# Minibinder variants against an archaeal transcriptional repressor

The target was a transcriptional repressor from Archaea.

Target sequence: MKKSRKTKQKELIQTEIVSLKSFFTADELYENIKKKDATIGIATVYRFLKDLRKRKELHSYVCDRKMIYSHNEDNHCHFICQKCDVVTHFTIDKIDFLKKQINGDICHFQIDVHGICNDCLEKEKT

Starting binder sequence: NFNMPERPESDSGTIIVRIYVGNTDDSDDELRRDARRIAREFKKMLQDFFGESTPIRVRAFIYR

Here is the predicted structure of the unmutated complex.
């Protein structure tokens, strides 16, 4: 049985969203999808993004009157263990040192620290 | 206030900084140069705090 255009488009949107690792706009997602399916409408993309936000599977932030989307909540910093892949969340209170280096407004940031967690270090002692 | 959970170990660790910016006149090339400068300054700040021998790699990316 032949899949409908609507079902094919939903699958494509899901694939493209899962492959994104950084912040993105609806326009960026739409342009990537359009390269693979020229029949896609921007309204379809917005509807899909709205549904993901309602399910709390995607987060959004306003930047310079545009909405940006992220898999992560705002101001998130992660410690990622290179041995066990456990992820621990932490926060940075002030980002003034970053603002001095950039000509523009910081809308959102993410800092990932790759290291070895204490549990993995303790296992290596035995 | 810099609230890192622990000092990096000698065989850790890469720090990846991702920054989304708005209202910039900079070109993509200028933003890439800004990102490289941020990585150098962040590494220096961390090594000043933890010691120069601390093995820290910092990569930074700026998006718009």
């Amino acid at each position: 049985m032949k899949k409908s255009r609507k079902t094919k488009q939903k699958e494509l949107i899901q694939t493209e969203i899962v492959s994104l690792k950084s912040f993105f706009t609806a326009d960026e997602l739409y342009e990537n999808i359009k390269k693979k399916d020229a029949t896609i409408g921007i309204a379809t993309v917005y509807r899909f993004l709205k549904d993901l936000r309602k399910r709390k599977e995607l987060h959004s932030y306003v930047c310079d009157r545009k909405m940006i989307y992220s898999h992560n909540e705002d101001n998130h910093c992660h410690f990622i263990c290179q041995k066990c892949d456990v992820v621990t969340h932490f926060t940075i209170d002030k980002i003034d040192f970053l603002k001095k280096q950039i000509n523009g407004d910081i809308c959102h940031f993410q800092i990932d620290v790759h290291g070895i967690c204490n549990d993995c270090l303790e296992k290596e002692k035995t | 206030n810099f609230n890192m959970p622990e000092r990096p170990e000698s065989d850790s660790g890469t720090i990846i900084v991702r920054i989304y910016v708005g209202n910039t006149d900079d070109s993509d090339d200028e933003l890439r140069r800004d990102a490289r400068r941020i990585a150098r300054e962040f590494k220096k700040m961390l090594q000043d705090f933890f010691g120069e021998s601390t093995p820290i790699r910092v990569r930074a990316f700026i998006y718009r």

All structures and effects described here were computed, not measured in experiments.

## 1. V21→R and Y63→T

The starting binder served as the first template, meaning the best design so far. Its V21, in strand 2, packed against target I102 and D105, while Y63, in strand 3, had no consistent contact. The mutant was predicted to bind far worse and was dropped.

It could not be reliably placed on the target. A charged arginine may have fitted badly against nonpolar I102, although the two mutations were not tested separately.

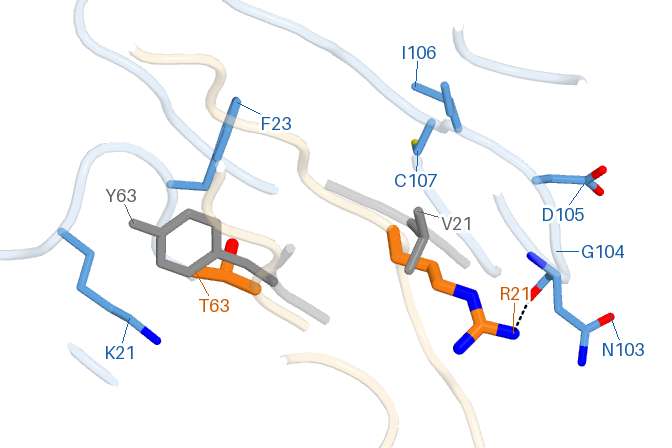
Binder V21→R near target N103, D105 and I106, with the old side chain in gray, the new one in orange and target residues in blue. The close-ups each come from a single predicted structure, whose polar contacts are dashed; the description keeps to bonds found in a majority of the models.

## 2. G13→Q

Binder G13, in strand 2, only grazed target H114. The predicted effect of glutamine was neutral, and the template stayed.

Q13 rested against target V113, and binder E9 gained a salt bridge to target K125. These additions apparently counted for little.

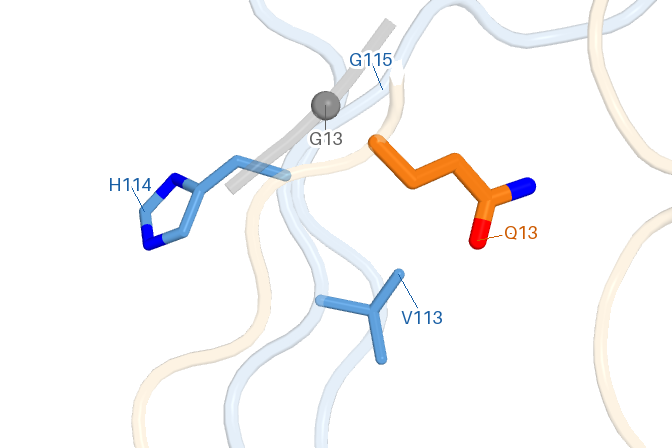
Binder G13→Q beside target V113, H114 and G115.

## 3. T14→H

In strand 2, binder T14 paired its backbone with that of target H114. Histidine was expected neither to help nor to hurt, and was not kept.

Binder H14 retained the hydrogen bond and also packed against H114. Because the bond ran between backbones, it probably depended little on the side chain.

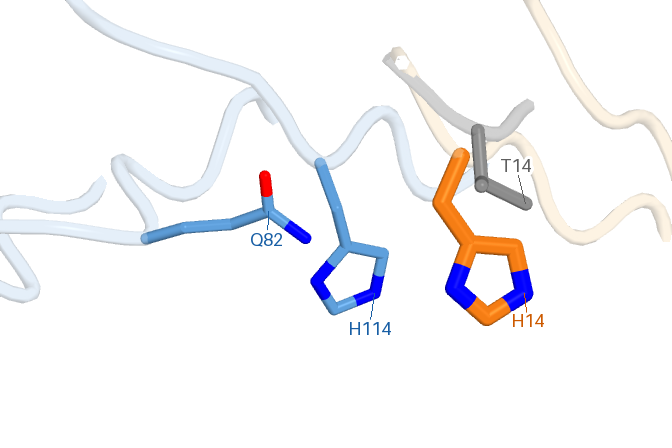
Binder T14→H with target Q82 and H114.

## 4. G22→D and D25→L

Binder G22, at the end of strand 2, made a backbone hydrogen bond with target D105, and loop residue D25 brushed target N103. The mutant was predicted to bind about as well as the template, which remained in place.

D22 kept the backbone bond, and L25 still hardly reached N103. Position 22 evidently did not require glycine.

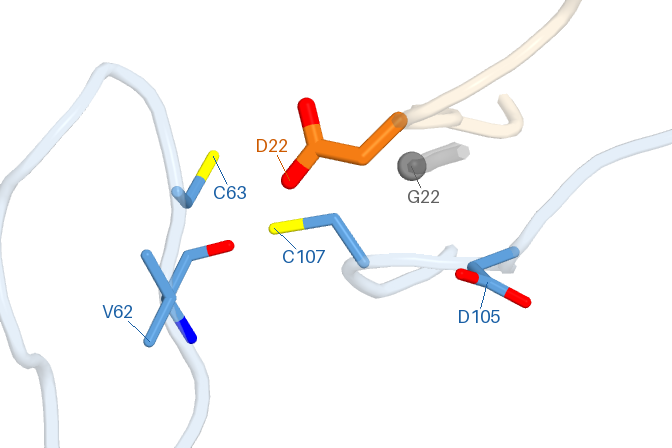
Binder G22→D near target C63, D105 and C107.

## 5. I19→E and D34→P

Binder I19, in strand 2, sat against target L98, I102 and I106. D34, in helix 1, lightly touched target Q101 and N103. The predicted effect was strongly negative, and both mutations were discarded.

No dependable binding arrangement emerged. Glutamate would put a charge among hydrophobic side chains, and proline could disrupt the helix, so either might have been responsible.

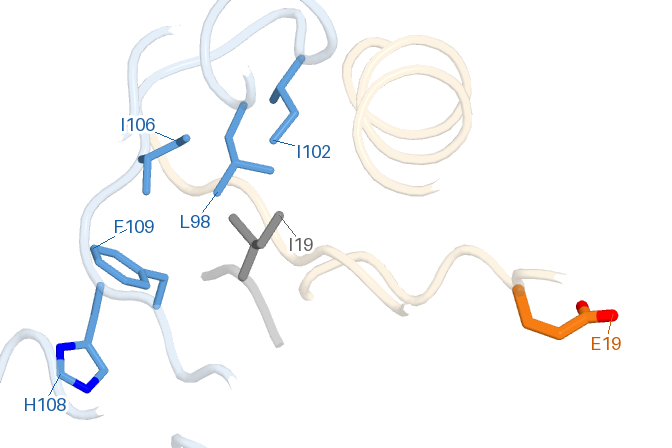
Binder I19→E, overlaid on the template's pose, among target L98, I102, I106 and F109.

## 6. G13→Q and G22→R

Binder G13 lay at the fringe of target H114, and G22 bonded to the backbone of target D105. This mutant was a poorer predicted binder and was set aside.

Its position on the target was uncertain. Since G13→Q alone had been neutral, arginine was the likelier cause. Aspartate had been tolerated at position 22, and the contacts did not explain the difference.

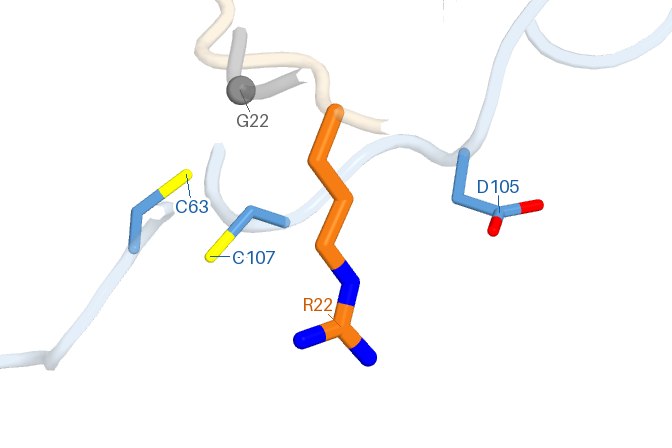
Binder G22→R near target C63, D105 and C107.

## 7. F2→I and D34→I

Binder F2, in strand 1, had no stable target contact, and D34 skimmed target Q101 and N103. Together the mutations were predicted to strengthen binding, and the mutant became the template.

I34 packed against Q101, while I2 still lacked a steady partner. Binder R37 lost its hydrogen bond to the Q101 backbone, and binder I62 lost contact with target I102. A nonpolar residue may have suited the aliphatic part of Q101 better than aspartate, but neither mutation was isolated.

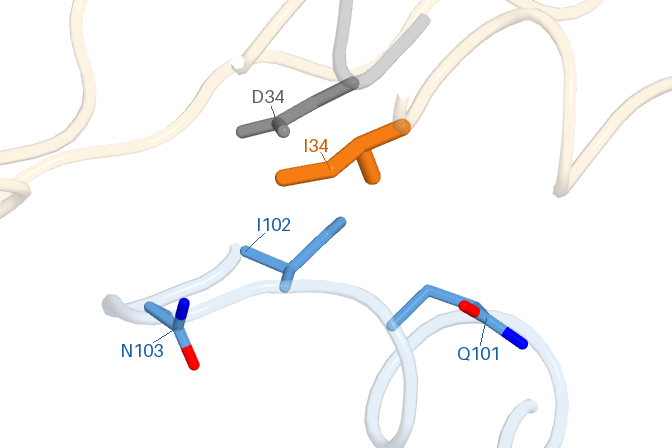
Binder D34→I beside target Q101, I102 and N103.

## 8. L46→F

Binder L46, in helix 1, made no lasting contact with the target. With phenylalanine there, the design was predicted to bind better, and the mutation was carried forward.

F46 packed against target F90, I111 and V113. Its larger ring probably reached a hydrophobic patch on the target's strands that leucine could not. Binder I2, E6 and E41 also gained contacts with target F90, N118 and F97, respectively, while binder I16, I19 and R37 lost packing against H114, I106 and Q101.

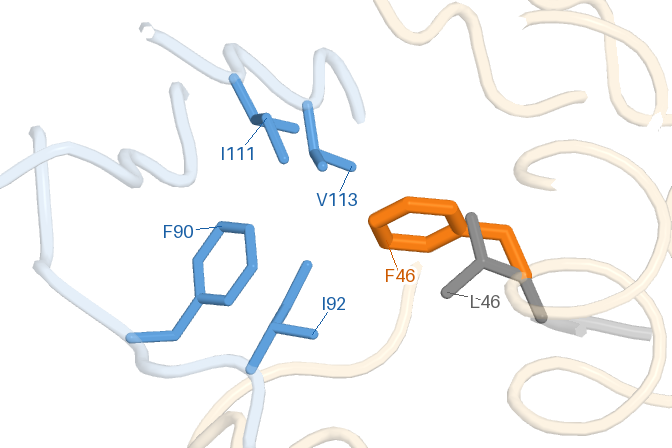
Binder L46→F among target F90, I92, I111 and V113.

## 9. G13→L and G22→E

The binder's G13 had only a glancing contact with target H114, and G22 paired with the backbone of target D105. The double mutant was a better predicted binder and took over as the template.

E22 kept the backbone bond and added packing against target C107, whereas L13 only brushed target F79 and V113 through G115. Binder N3 gained a hydrogen bond to target T91, and binder S10 settled against G115 and I116, though binder F50 left V113. Replacing flexible glycines may have steadied strand 2, but the share of each mutation was unknown.

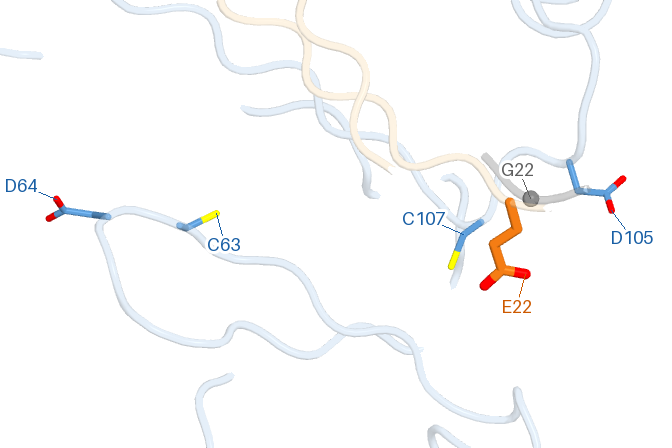
Binder G22→E near target C63, D64, D105 and C107.

## 10. I34→L and R37→Q

Both helix residues of the binder met target Q101, I34 through packing and R37 through a hydrogen bond. Predicted binding was essentially unchanged, so the template was retained.

L34 touched Q101 and I102, and Q37 both bonded to and packed against Q101, while binder I38 lost its Q101 contact. The replacements seemed to do much the same jobs.

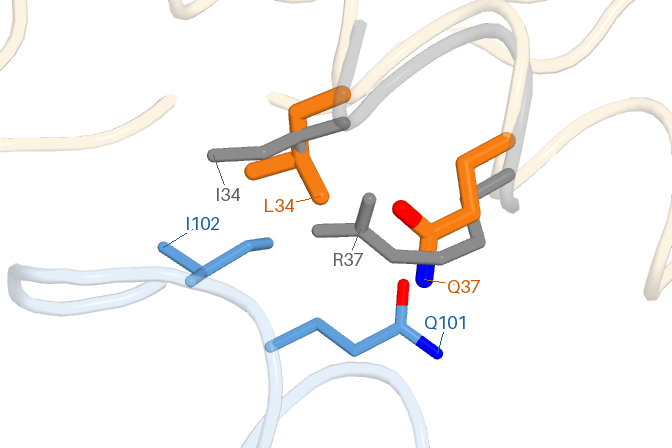
Binder I34→L and R37→Q beside target Q101 and I102.

## 11. L13→I

Binder L13 lay loosely against target F79, V113, H114 and G115. Isoleucine made no real difference to predicted binding and was not adopted.

I13 packed against V113, as did binder F50 once more. As with Q13, closer contact with V113 from this position brought no evident benefit.

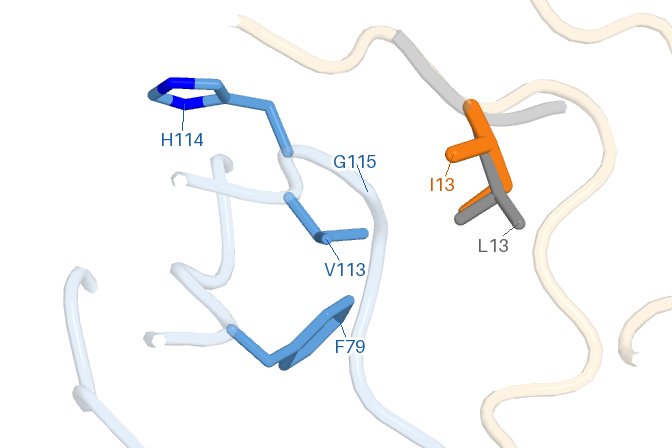
Binder L13→I with target F79, V113, H114 and G115.

## 12. N1→G

Binder N1, in strand 1, packed against target D93 and shared a backbone hydrogen bond with it. The mutant was a comparable predicted binder, and the template stood.

Glycine lost the packing but preserved the bond, which suggested that the side chain was dispensable.

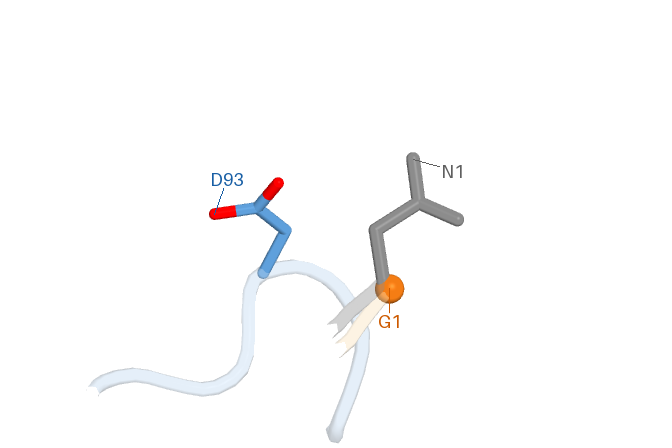
Binder N1→G beside target D93.

## 13. L13→S and F46→Y

In the template, L13 made light contacts around target V113, and F46 nestled against target F90, I92, I111 and V113. These mutations were expected to hurt binding severely and were rejected.

S13 grazed target H114 and G115, and Y46 had no stable contact. Binder strand 1 lost its backbone bonds to target D93 and T91 and its packing against F90, although binder I16 regained H114. Tyrosine's hydroxyl was plausibly too polar for the hydrophobic patch, but serine could also have contributed.

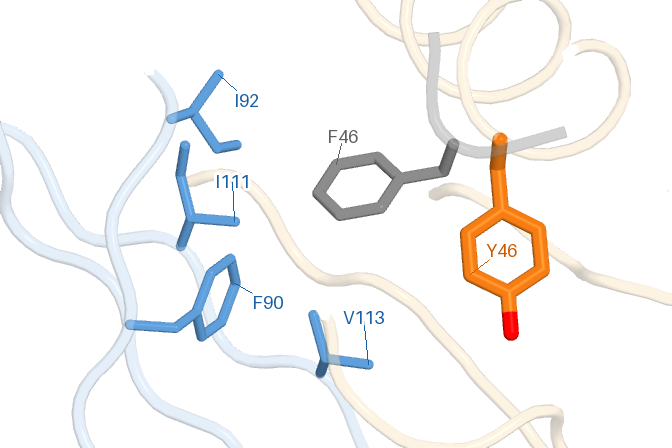
Binder F46→Y among target F90, I92, I111 and V113.

## 14. R18→K and R37→Q

Binder R18, in strand 2, paired with the backbone of target Q110 and formed a salt bridge with D112. Binder R37 hydrogen-bonded to target Q101. The predicted effect was negligible, leaving the template as it was.

K18 kept only the backbone bond, and Q37 packed against Q101 without bonding to it. Neither lost interaction appeared essential.

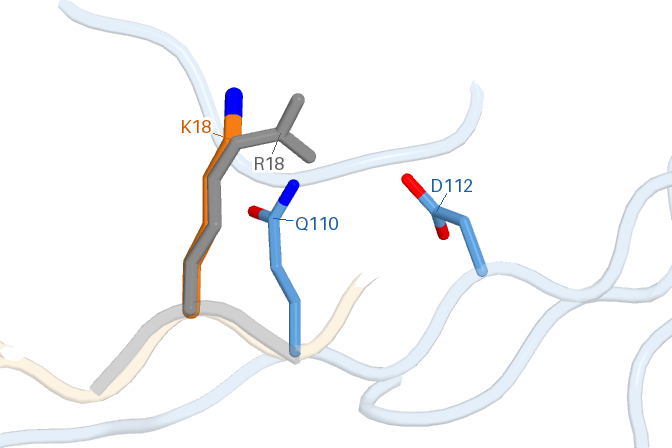
Binder R18→K with target Q110 and D112.

## 15. I19→L and E41→N

The template's I19 contacted target I106 and F109, and its E41, in helix 1, leaned on target F97. The mutant was predicted to bind similarly and was not taken forward.

L19 touched target L98 and F109, and N41 stayed against F97. Leucine presumably preserved the hydrophobic character that glutamate had lacked at position 19.

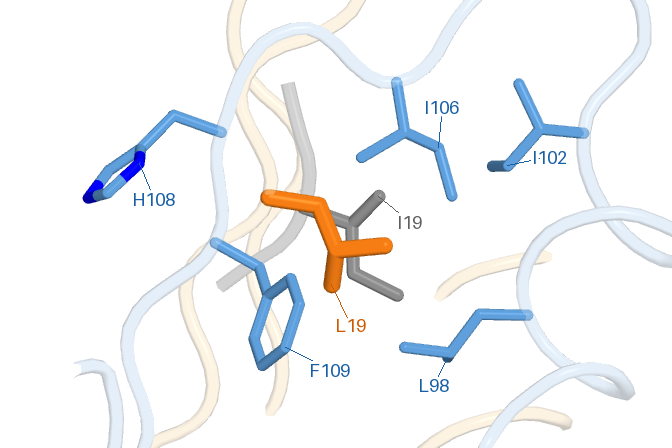
Binder I19→L among target L98, I102, I106 and F109.

## 16. N3→L and F46→I

Binder N3, in strand 1, paired with the backbone of target T91 and made further hydrogen bonds to T91 and D93. Binder F46 occupied the patch around target F90 and I111. The pair was predicted to weaken binding, and the template was kept.

L3 held the backbone pairing and packed against D93 but lost the other bonds, while I46 made no steady contact. Binder I2 and P5 gained packing, and binder R7, S10 and M45 lost contacts. Isoleucine, like leucine, was probably too short for the patch, though losing asparagine's hydrogen bonds may also have mattered.

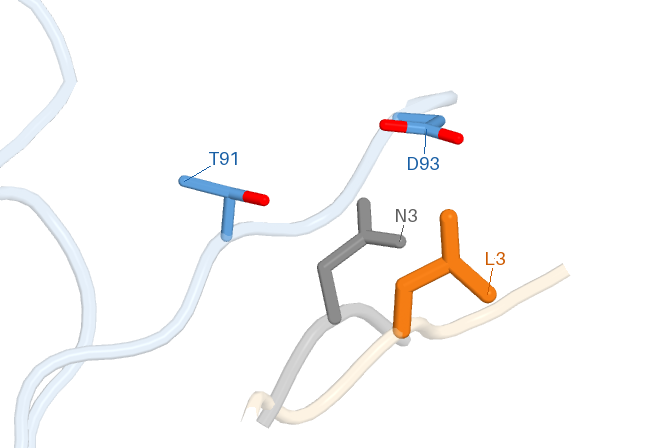
Binder N3→L beside target T91 and D93.

## Final design and what the predictions favored

The best design was mutant 9, which carried F2→I, G13→L, G22→E, D34→I and L46→F. It was predicted to bind far better than the start, with a confidently modelled interface.

Final sequence: NINMPERPESDSLTIIVRIYVENTDDSDDELRRIARRIAREFKKMFQDFFGESTPIRVRAFIYR

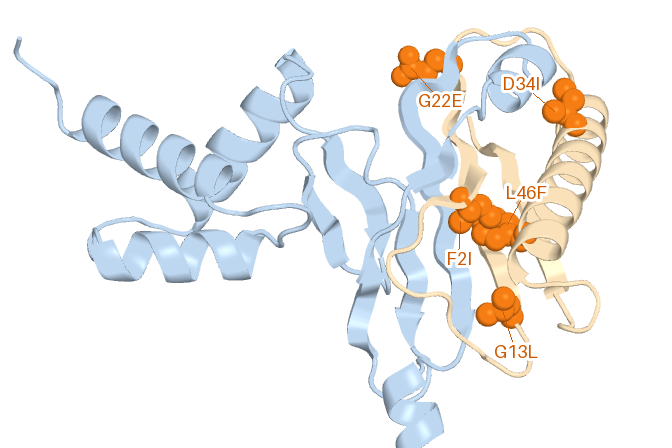
The final complex, with the target in pale blue, the binder in pale orange and side chains that differ from the start as orange spheres.

The predictions favored backbone pairing along two stretches: binder positions 14 to 22 with target H114 to D105, and binder positions 1 and 3 with target D93 and T91. Positions 1, 14 and 18 tolerated new side chains while that pairing survived.

Hydrophobic side chains supplied much of the remaining interface. Binder I15, V17, I19 and V21 covered target V113, I111, F109, I106 and I102, while binder I38, F42 and M45 lay against target F97 and L98. Phenylalanine at binder position 46 gave the only improvement traced to one mutation. Isoleucine or leucine served at 13, 19 and 34, and an acidic residue suited 22.

The predictions disfavored mutants with charges at binder positions 19 or 21, arginine at 22, proline at 34, serine at 13, leucine at 3, or tyrosine or isoleucine at 46. Each came with a second mutation, so its individual cost remained an inference.